# Editing a nanobody against a PIN domain nuclease

The target is a PIN domain nuclease from Desulfurococcales.

Target sequence: MNKKDYQILLDTSFLLPFLGFKTDDIIINTLPKLRRYYLYYSDLSLLEALWKISKIVKKENLEIIIEGIRLIKKDLYHIRLDERAIEIAINLYMLGHKDLIDDLLYGIAISQDLMFLSIDRSLESFIKEHGYENVFIHPEEIE

Starting nanobody, numbered sequentially along the chain: EVQLVESGGGLVQAGGSLRLSCVASGITSRLLFMAWYRQPPGNERDWVATILNNYKGYADSVKGRFTVSRDNAKNTLYLQMNSLEPEDTATYYCWDVDNRIWGQGTLVTVSS

A model of the two together, with the target as the first chain:
């Protein structure tokens, strides 16, 4: 088993519970199992999560969100966007996959040799159709 | 170092209730990312419930019957188990996800 099999980039949905927001039950079931892996987050996912909750966030949520960010920084490794990830993402976007944040997250996983944990199958299907490397891992594969 | 000690297990009749406690000791424990697991006799540990920040999640088999909660002042994680069934018979463990520490477990036996 190579080093990549233990290195996982989390998509945005996995950050939402840290910030105190409801998500699919499969995610909360999966998160405790992930502690045996090296887990990464991108500021792209954090921004997307904050954007999604911005429509419903209230003053009373602020303390919960700040504690969530502290926990994310404690429990997860930070990973930065690089030039190769951007190139991959723009190519996917021009080919027709119009979710730029997901494209960038995929690009990071490829560029930095990580598995990409997601519950959405749309991008996985798209990259397979276009001959790209499949680095996706799904909750049911986590043990 | 963080240490977890479960208590509150025992023998209970079907339909009954128990409250399990998991007391954490250790300077760095904030109980922000904790889980309950259970190990039925002769089986592997199964996920029961998770508390992460203020979010709570439950396995389908216990949803609506079990409630996880946290009292930070007492450094204690709770599992309130209602409407117990014989298939809930197991050793229950608390798991500190951040520190990767298991408690010793507390046995729950539900008689029919």
């Amino acid at each position: 088993m190579n080093k990549k099999d233990y290195q996982i980039l989390l998509d945005t949905s996995f950050l939402l519970p840290f910030l105190g927001f409801k998500t699919d039950d499969i995610i909360i079931n999966t998160l405790p199992k992930l502690r045996r892996y090296y887990l990464y987050y991108s500021d792209l996912s954090l921004l997307e999560a904050l954007w999604k909750i911005s429509k419903i966030v209230k003053k009373e949520n602020l303390e919960i969100i700040i504690e969530g960010i502290r926990l994310i920084k404690k429990d997860l490794y930070h990973i930065r966007l690089d030039e190769r990830a951007i190139e991959i993402a723009i190519n996917l976007y021009m080919l027709g996959h119009k979710d730029l944040i997901d494209d960038l997250l995929y690009g990071i996983a490829i560029s930095q040799d990580l598995m990409f944990l997601s519950i959405d199958r749309s991008l996985e299907s798209f990259i397979k159709e276009h001959g790209y490397e499949n680095v996706f891992i799904h909750p049911e594969e986590i043990e | 170092e963080v240490q977890l000690v479960e208590s509150g297990g025992g023998l209970v009749q079907a339909g009954g209730s128990l409250r399990l406690s998991c007391v954490a000791s250790g300077i760095t424990s904030r109980l922000l990312f904790m889980a309950w697991y259970r190990q039925p006799p002769g089986n592997e540990r199964d996920w029961v419930a998770t508390i992460l920040n203020n979010y709570k999640g439950y396995a389908d088999s216990v949803k609506g019957r079990f409630t996880v909660s946290r009292d930070n002042a007492k450094n204690t994680l709770y599992l309130q188990m209602n409407s117990l069934e014989p298939e809930d018979t197991a050793t229950y463990y608390c798991w500190d996800v951040d520190n990767r520490i298991w408690g010793q477990g507390t046995l729950v036996t539900v008689s029919s």

Every structure and outcome here is a computed prediction, and none comes from a binding experiment.

## The CDR2 loop

Binder T50 rests against the target's P32. How does T50Y fare?

Prediction: The variant underperforms the starting design in silico, and no reliable binding mode emerges. Tyrosine may be too large for the space beside P32.

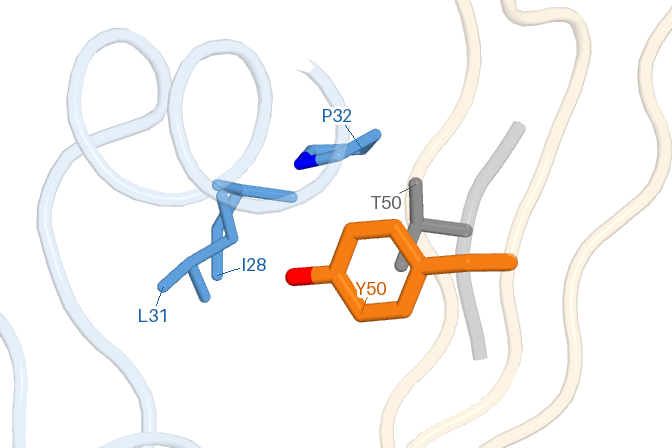
T50Y near target I28, L31 and P32, with the old side chain gray, the new one orange and target residues blue. Each close-up shows one of several predicted models, with close polar atoms joined by dashes; a bond that most other predictions lack is treated as absent in the text.

Binder K56 makes no lasting contact with the target. What does K56T do?

Prediction: It performs about the same in silico, so the starting design remains the running best. Threonine also stays clear of the target, which probably explains the tie.

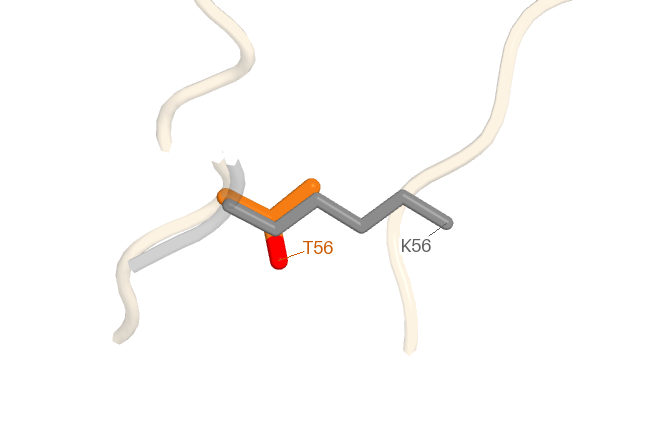
K56T, with no target residue close enough to be drawn.

Binder Y55 lies against the target's P17, K22 and I28. What follows from Y55Q?

Prediction: This variant outperforms the starting design in silico and becomes the running best. Glutamine keeps P17 and I28 and hydrogen-bonds to the backbone of target G20. Elsewhere, binder N54, Y58 and N99 gain contacts with target G20, N29 and K74, respectively. A slim, flexible amide may suit the exposed backbone of this target loop.

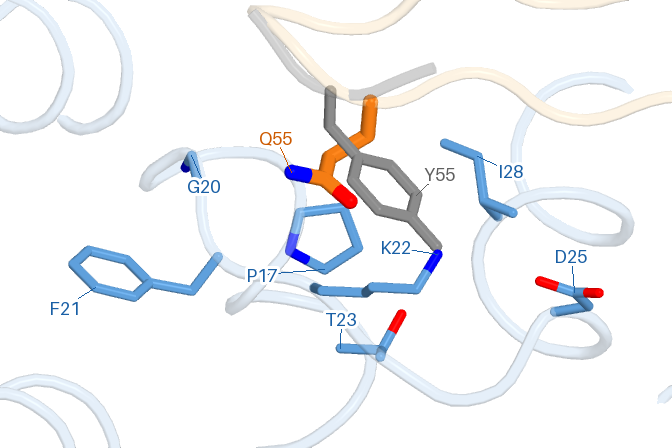
Y55Q beside target P17, G20, K22 and I28.

## CDR3 and CDR2 against the target's helices and loop

In CDR3, binder D98 touches the target's L71, K74 and D75, forming a salt bridge with K74. Binder R100 only grazes target R35 and Y37. How does D98Y/R100M compare?

Prediction: It underperforms the running best by a wide margin in silico, and its placement on the target is uncertain. Losing the salt bridge is a plausible cause, but the two edits cannot be judged separately.

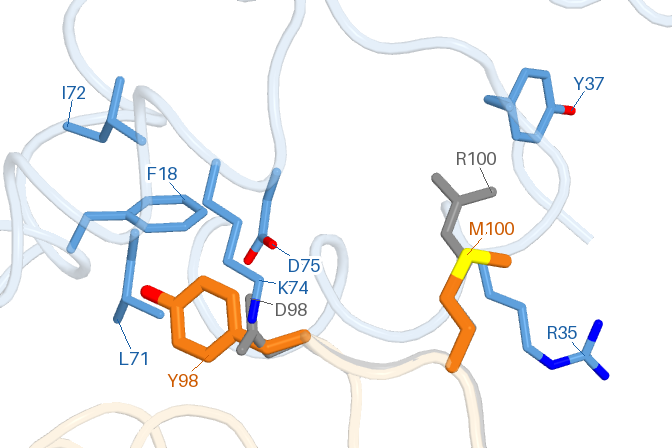
D98Y/R100M laid onto the earlier design's pose, near target R35, Y37, L71, K74 and D75.

Binder N53 hydrogen-bonds to the backbone of target F18 and I64, while binder Q55 bonds to G20 and touches P17 and I28. What about N53H/Q55Y?

Prediction: In silico, the pair underperforms. Histidine keeps the F18 bond and touches G20 and I64, but loses the I64 bond. Tyrosine lies along target G20 to K22, bonding to the backbone but leaving P17 and I28. Either edit could be responsible, though tyrosine has already trailed glutamine here.

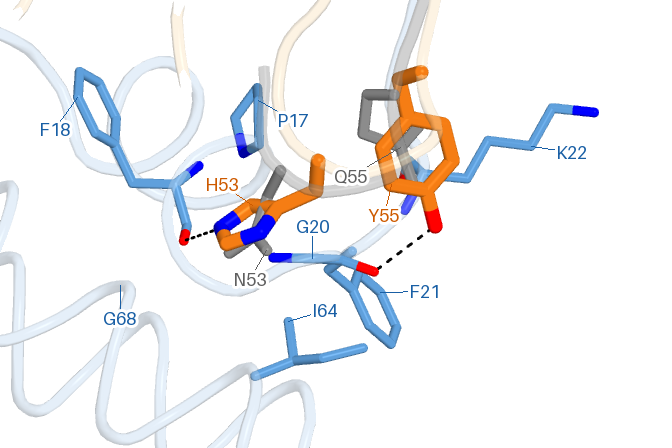
N53H/Q55Y among target P17, F18, G20, F21, K22 and I64.

Binder D98 pairs with the target's K74 but sits near the like charge of D75. What happens with D98E?

Prediction: The longer acid underperforms in silico and is dropped. It keeps L71 and the K74 salt bridge and moves clear of D75, while binder N54 loses target G20. These contacts do not clearly explain the decline.

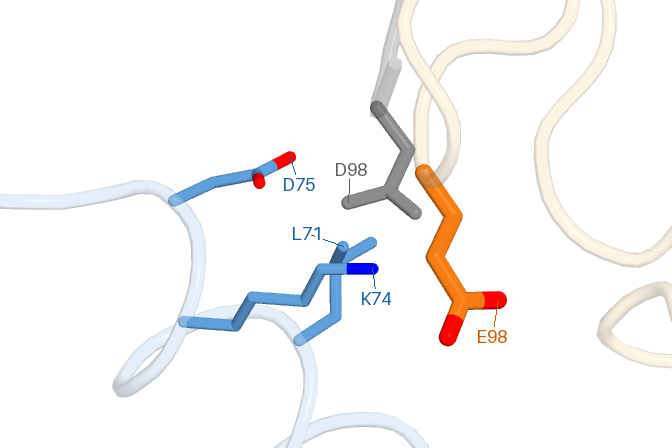
D98E beside target L71, K74 and D75.

Binder R100 brushes the target's R35 and Y37. What does reversing its charge with R100D do?

Prediction: R100D outperforms the running best in silico and is carried forward. Aspartate settles against R35, as does binder V97, and binder F33 shifts from target F18 to P32, though some other contacts lapse. An acid probably suits R35 better than another positive side chain, although no salt bridge is modelled.

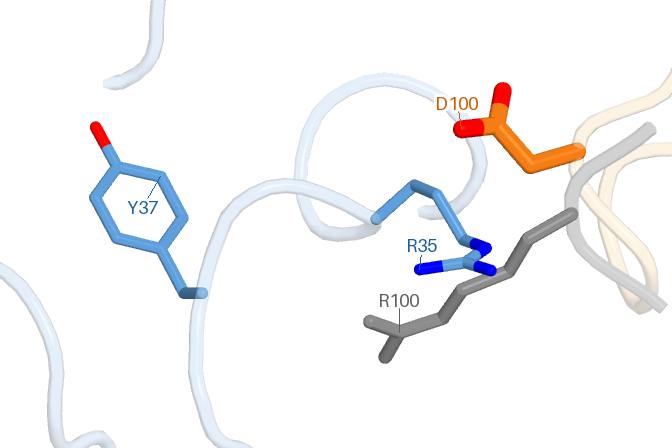
R100D near target R35 and Y37.

## Nonpolar and charged positions across the loops

In CDR1, binder L32 makes only glancing contact with the target's E67 and L71. How does L32I fare?

Prediction: It underperforms in silico, so leucine is retained. Isoleucine meets E67, but neighbouring binder F33 loses target P32. Branching closer to the backbone may disturb the loop's fit.

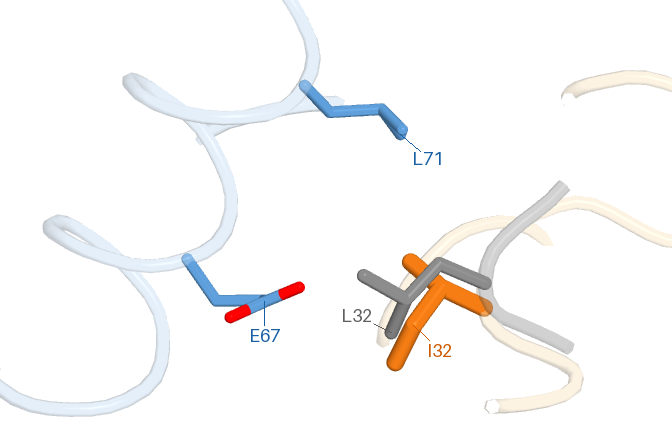
L32I beside target E67 and L71.

Binder L52 nestles among the target's P17, F18 and I28. What comes of L52F?

Prediction: The variant underperforms heavily in silico, with no dependable docked arrangement. The patch is nonpolar, but it probably lacks room for a rigid ring.

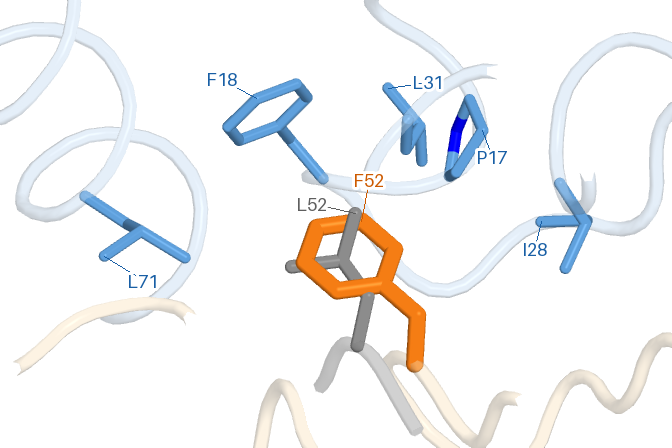
L52F near target P17, F18, I28 and L31.

Binder D100 leans on the target's R35. How does D100E compare?

Prediction: Glutamate underperforms aspartate in silico. It has no stable target contact, although binder L32 and F33 regain target L71 and F18. Negative charge alone seems insufficient, so side-chain length probably matters too.

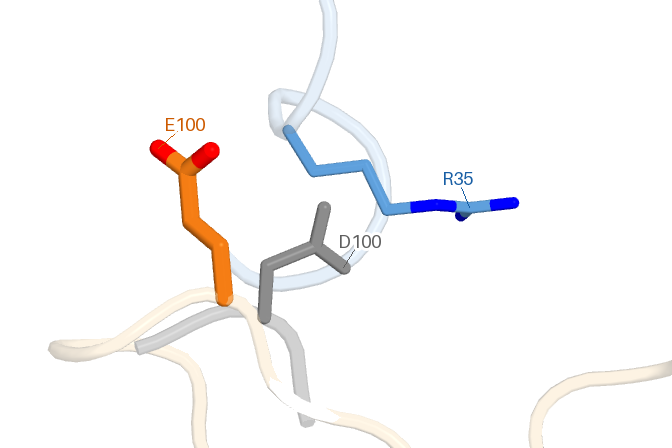
D100E near target R35.

With binder L52 still against the target's P17, F18 and I28, what does L52Y do?

Prediction: This variant also underperforms by a large margin in silico, and its position on the target is unresolved. Two aromatic replacements now point to a size limit.

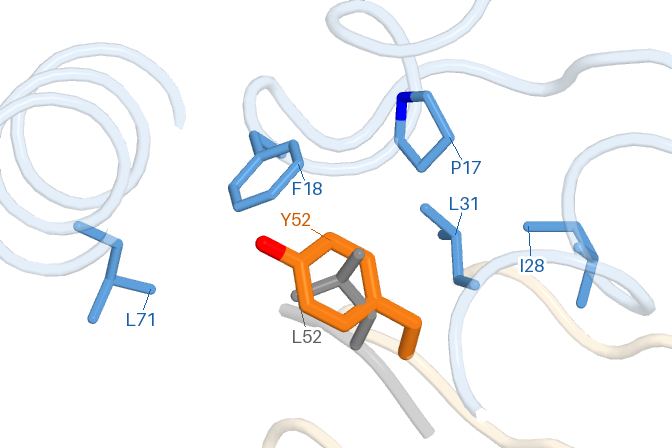
L52Y near target P17, F18, I28 and L31.

Binder L32 skims the target's E67 and L71, while binder V97 touches P32 and R35 and forms a backbone hydrogen bond with R35. What follows from L32I/V97W?

Prediction: The pair strongly outperforms the running best in silico, and both edits are kept. Tryptophan retains the R35 bond, spreads across target L34, R35 and L39, and hydrogen-bonds to D75. Isoleucine contacts E67 and L71, and binder F33 gains F18 and L71. Because L32I alone underperforms on the same background, V97W probably drives the gain, by itself or together with isoleucine. Its ring offers both a broad nonpolar face and a hydrogen-bond donor.

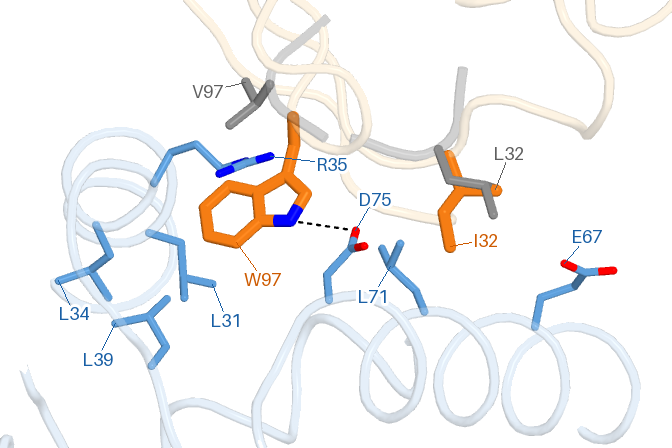
L32I/V97W among target L34, R35, L39, E67, L71 and D75.

## The edges of the loops and the CDR2 patch

Binder D100 still touches the target's R35. How does D100S fare?

Prediction: Serine underperforms in silico and does not hold on to the target. Framework residues Y37 and W47 gain contacts, while binder F33, N53 and N54 each lose some. Together with D100E, this suggests that the site favors an acid that is also short.

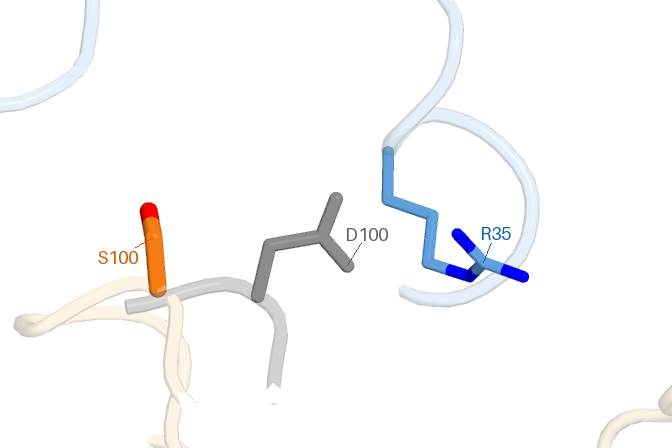
D100S near target R35.

In CDR1, binder S29 has no persistent target contact. What does S29R do?

Prediction: The variant is roughly level with the running best in silico and is not kept. Arginine lands near the like charge of target R70 and forms no salt bridge, so it seems to add nothing useful.

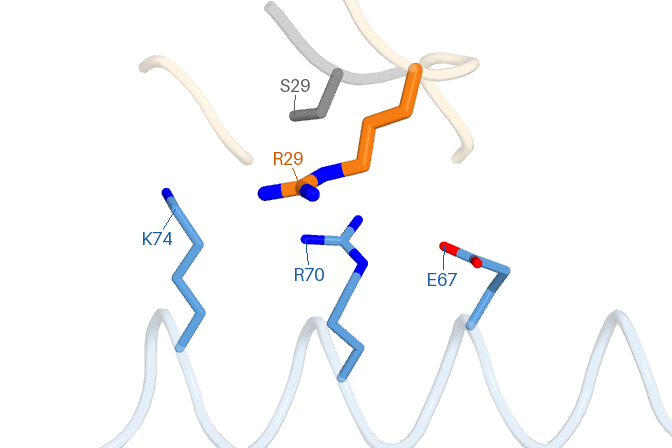
S29R near target E67, R70 and K74.

Binder N54 sits against the target's G20. What happens with N54G?

Prediction: N54G outperforms the running best in silico and replaces it. Glycine makes no lasting contact itself, but binder N53 now touches G20. Removing the side chain may let the loop turn more easily and bring its neighbour closer.

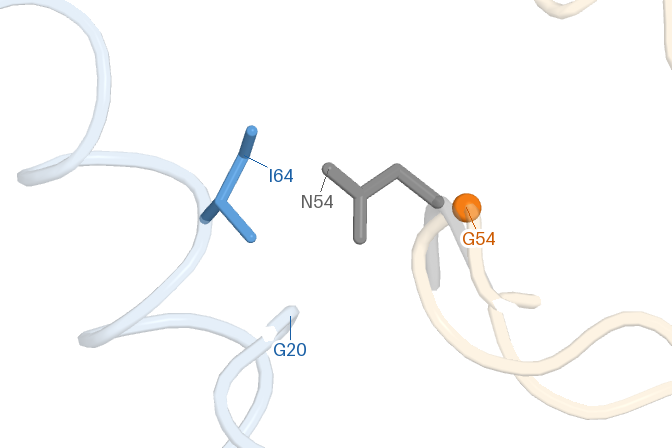
N54G near target G20 and I64.

Binder L52 contacts the target's P17, F18 and I28. How does L52V compare?

Prediction: The two are about even in silico, and leucine stays. Valine keeps P17 and I28 but loses F18, while binder T50 gains target P32. The site appears to tolerate a smaller aliphatic side chain much better than a ring.

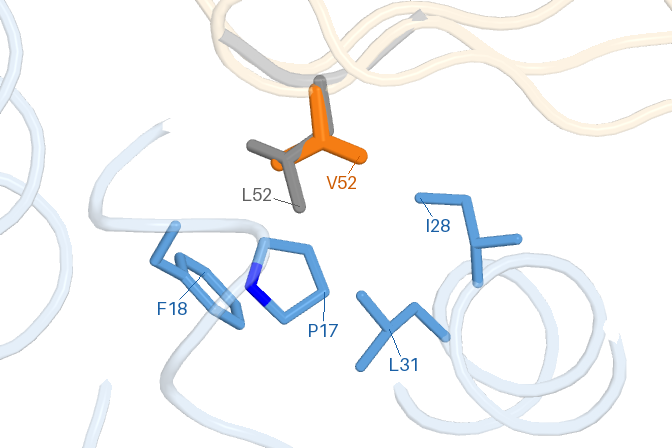
L52V near target P17, F18, I28 and L31.

## The whole interface

The overall best design carries L32I/N54G/Y55Q/V97W/R100D. It far outperforms the starting nanobody in silico, and its interface is predicted with confidence.

Final sequence: EVQLVESGGGLVQAGGSLRLSCVASGITSRLIFMAWYRQPPGNERDWVATILNGQKGYADSVKGRFTVSRDNAKNTLYLQMNSLEPEDTATYYCWDWDNDIWGQGTLVTVSS

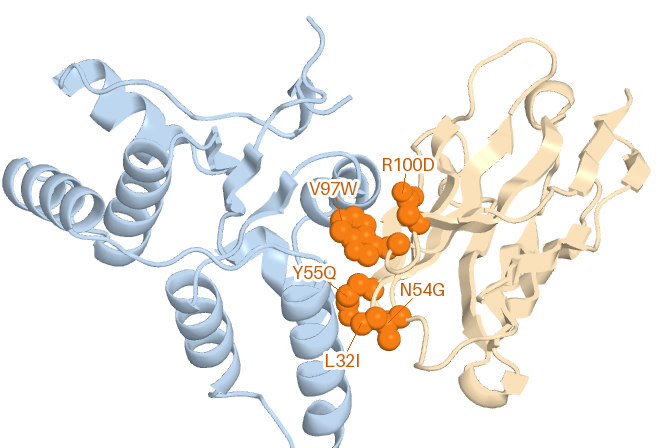
The final complex, with the target pale blue, the binder pale orange and side chains that differ from the start as orange spheres.

What does this target want from a binder?

The predictions favor nonpolar cover on its helices. Binder F33 spans target F18, L31, P32 and L71, with I32 also on L71 and W47 and W95 around P32. Position 97 favors tryptophan, tried only alongside I32, which reaches target L34, R35 and L39 and bonds to D75. Position 52 favors leucine or valine against target P17 and I28.

Around this core, the predictions favor polar side chains of a particular length. Binder N53 and Q55 hydrogen-bond to the target's backbone, with glycine between them. Aspartate is preferred at 98, facing target K74, and at 100, facing R35. Framework K63 keeps its salt bridge with target D25.

The modelled outcomes argue against tyrosine at binder 50 or 55, aromatic rings at 52, glutamate at 98 or 100, and arginine or serine at 100. The edits tried at 29 and 56 make little difference.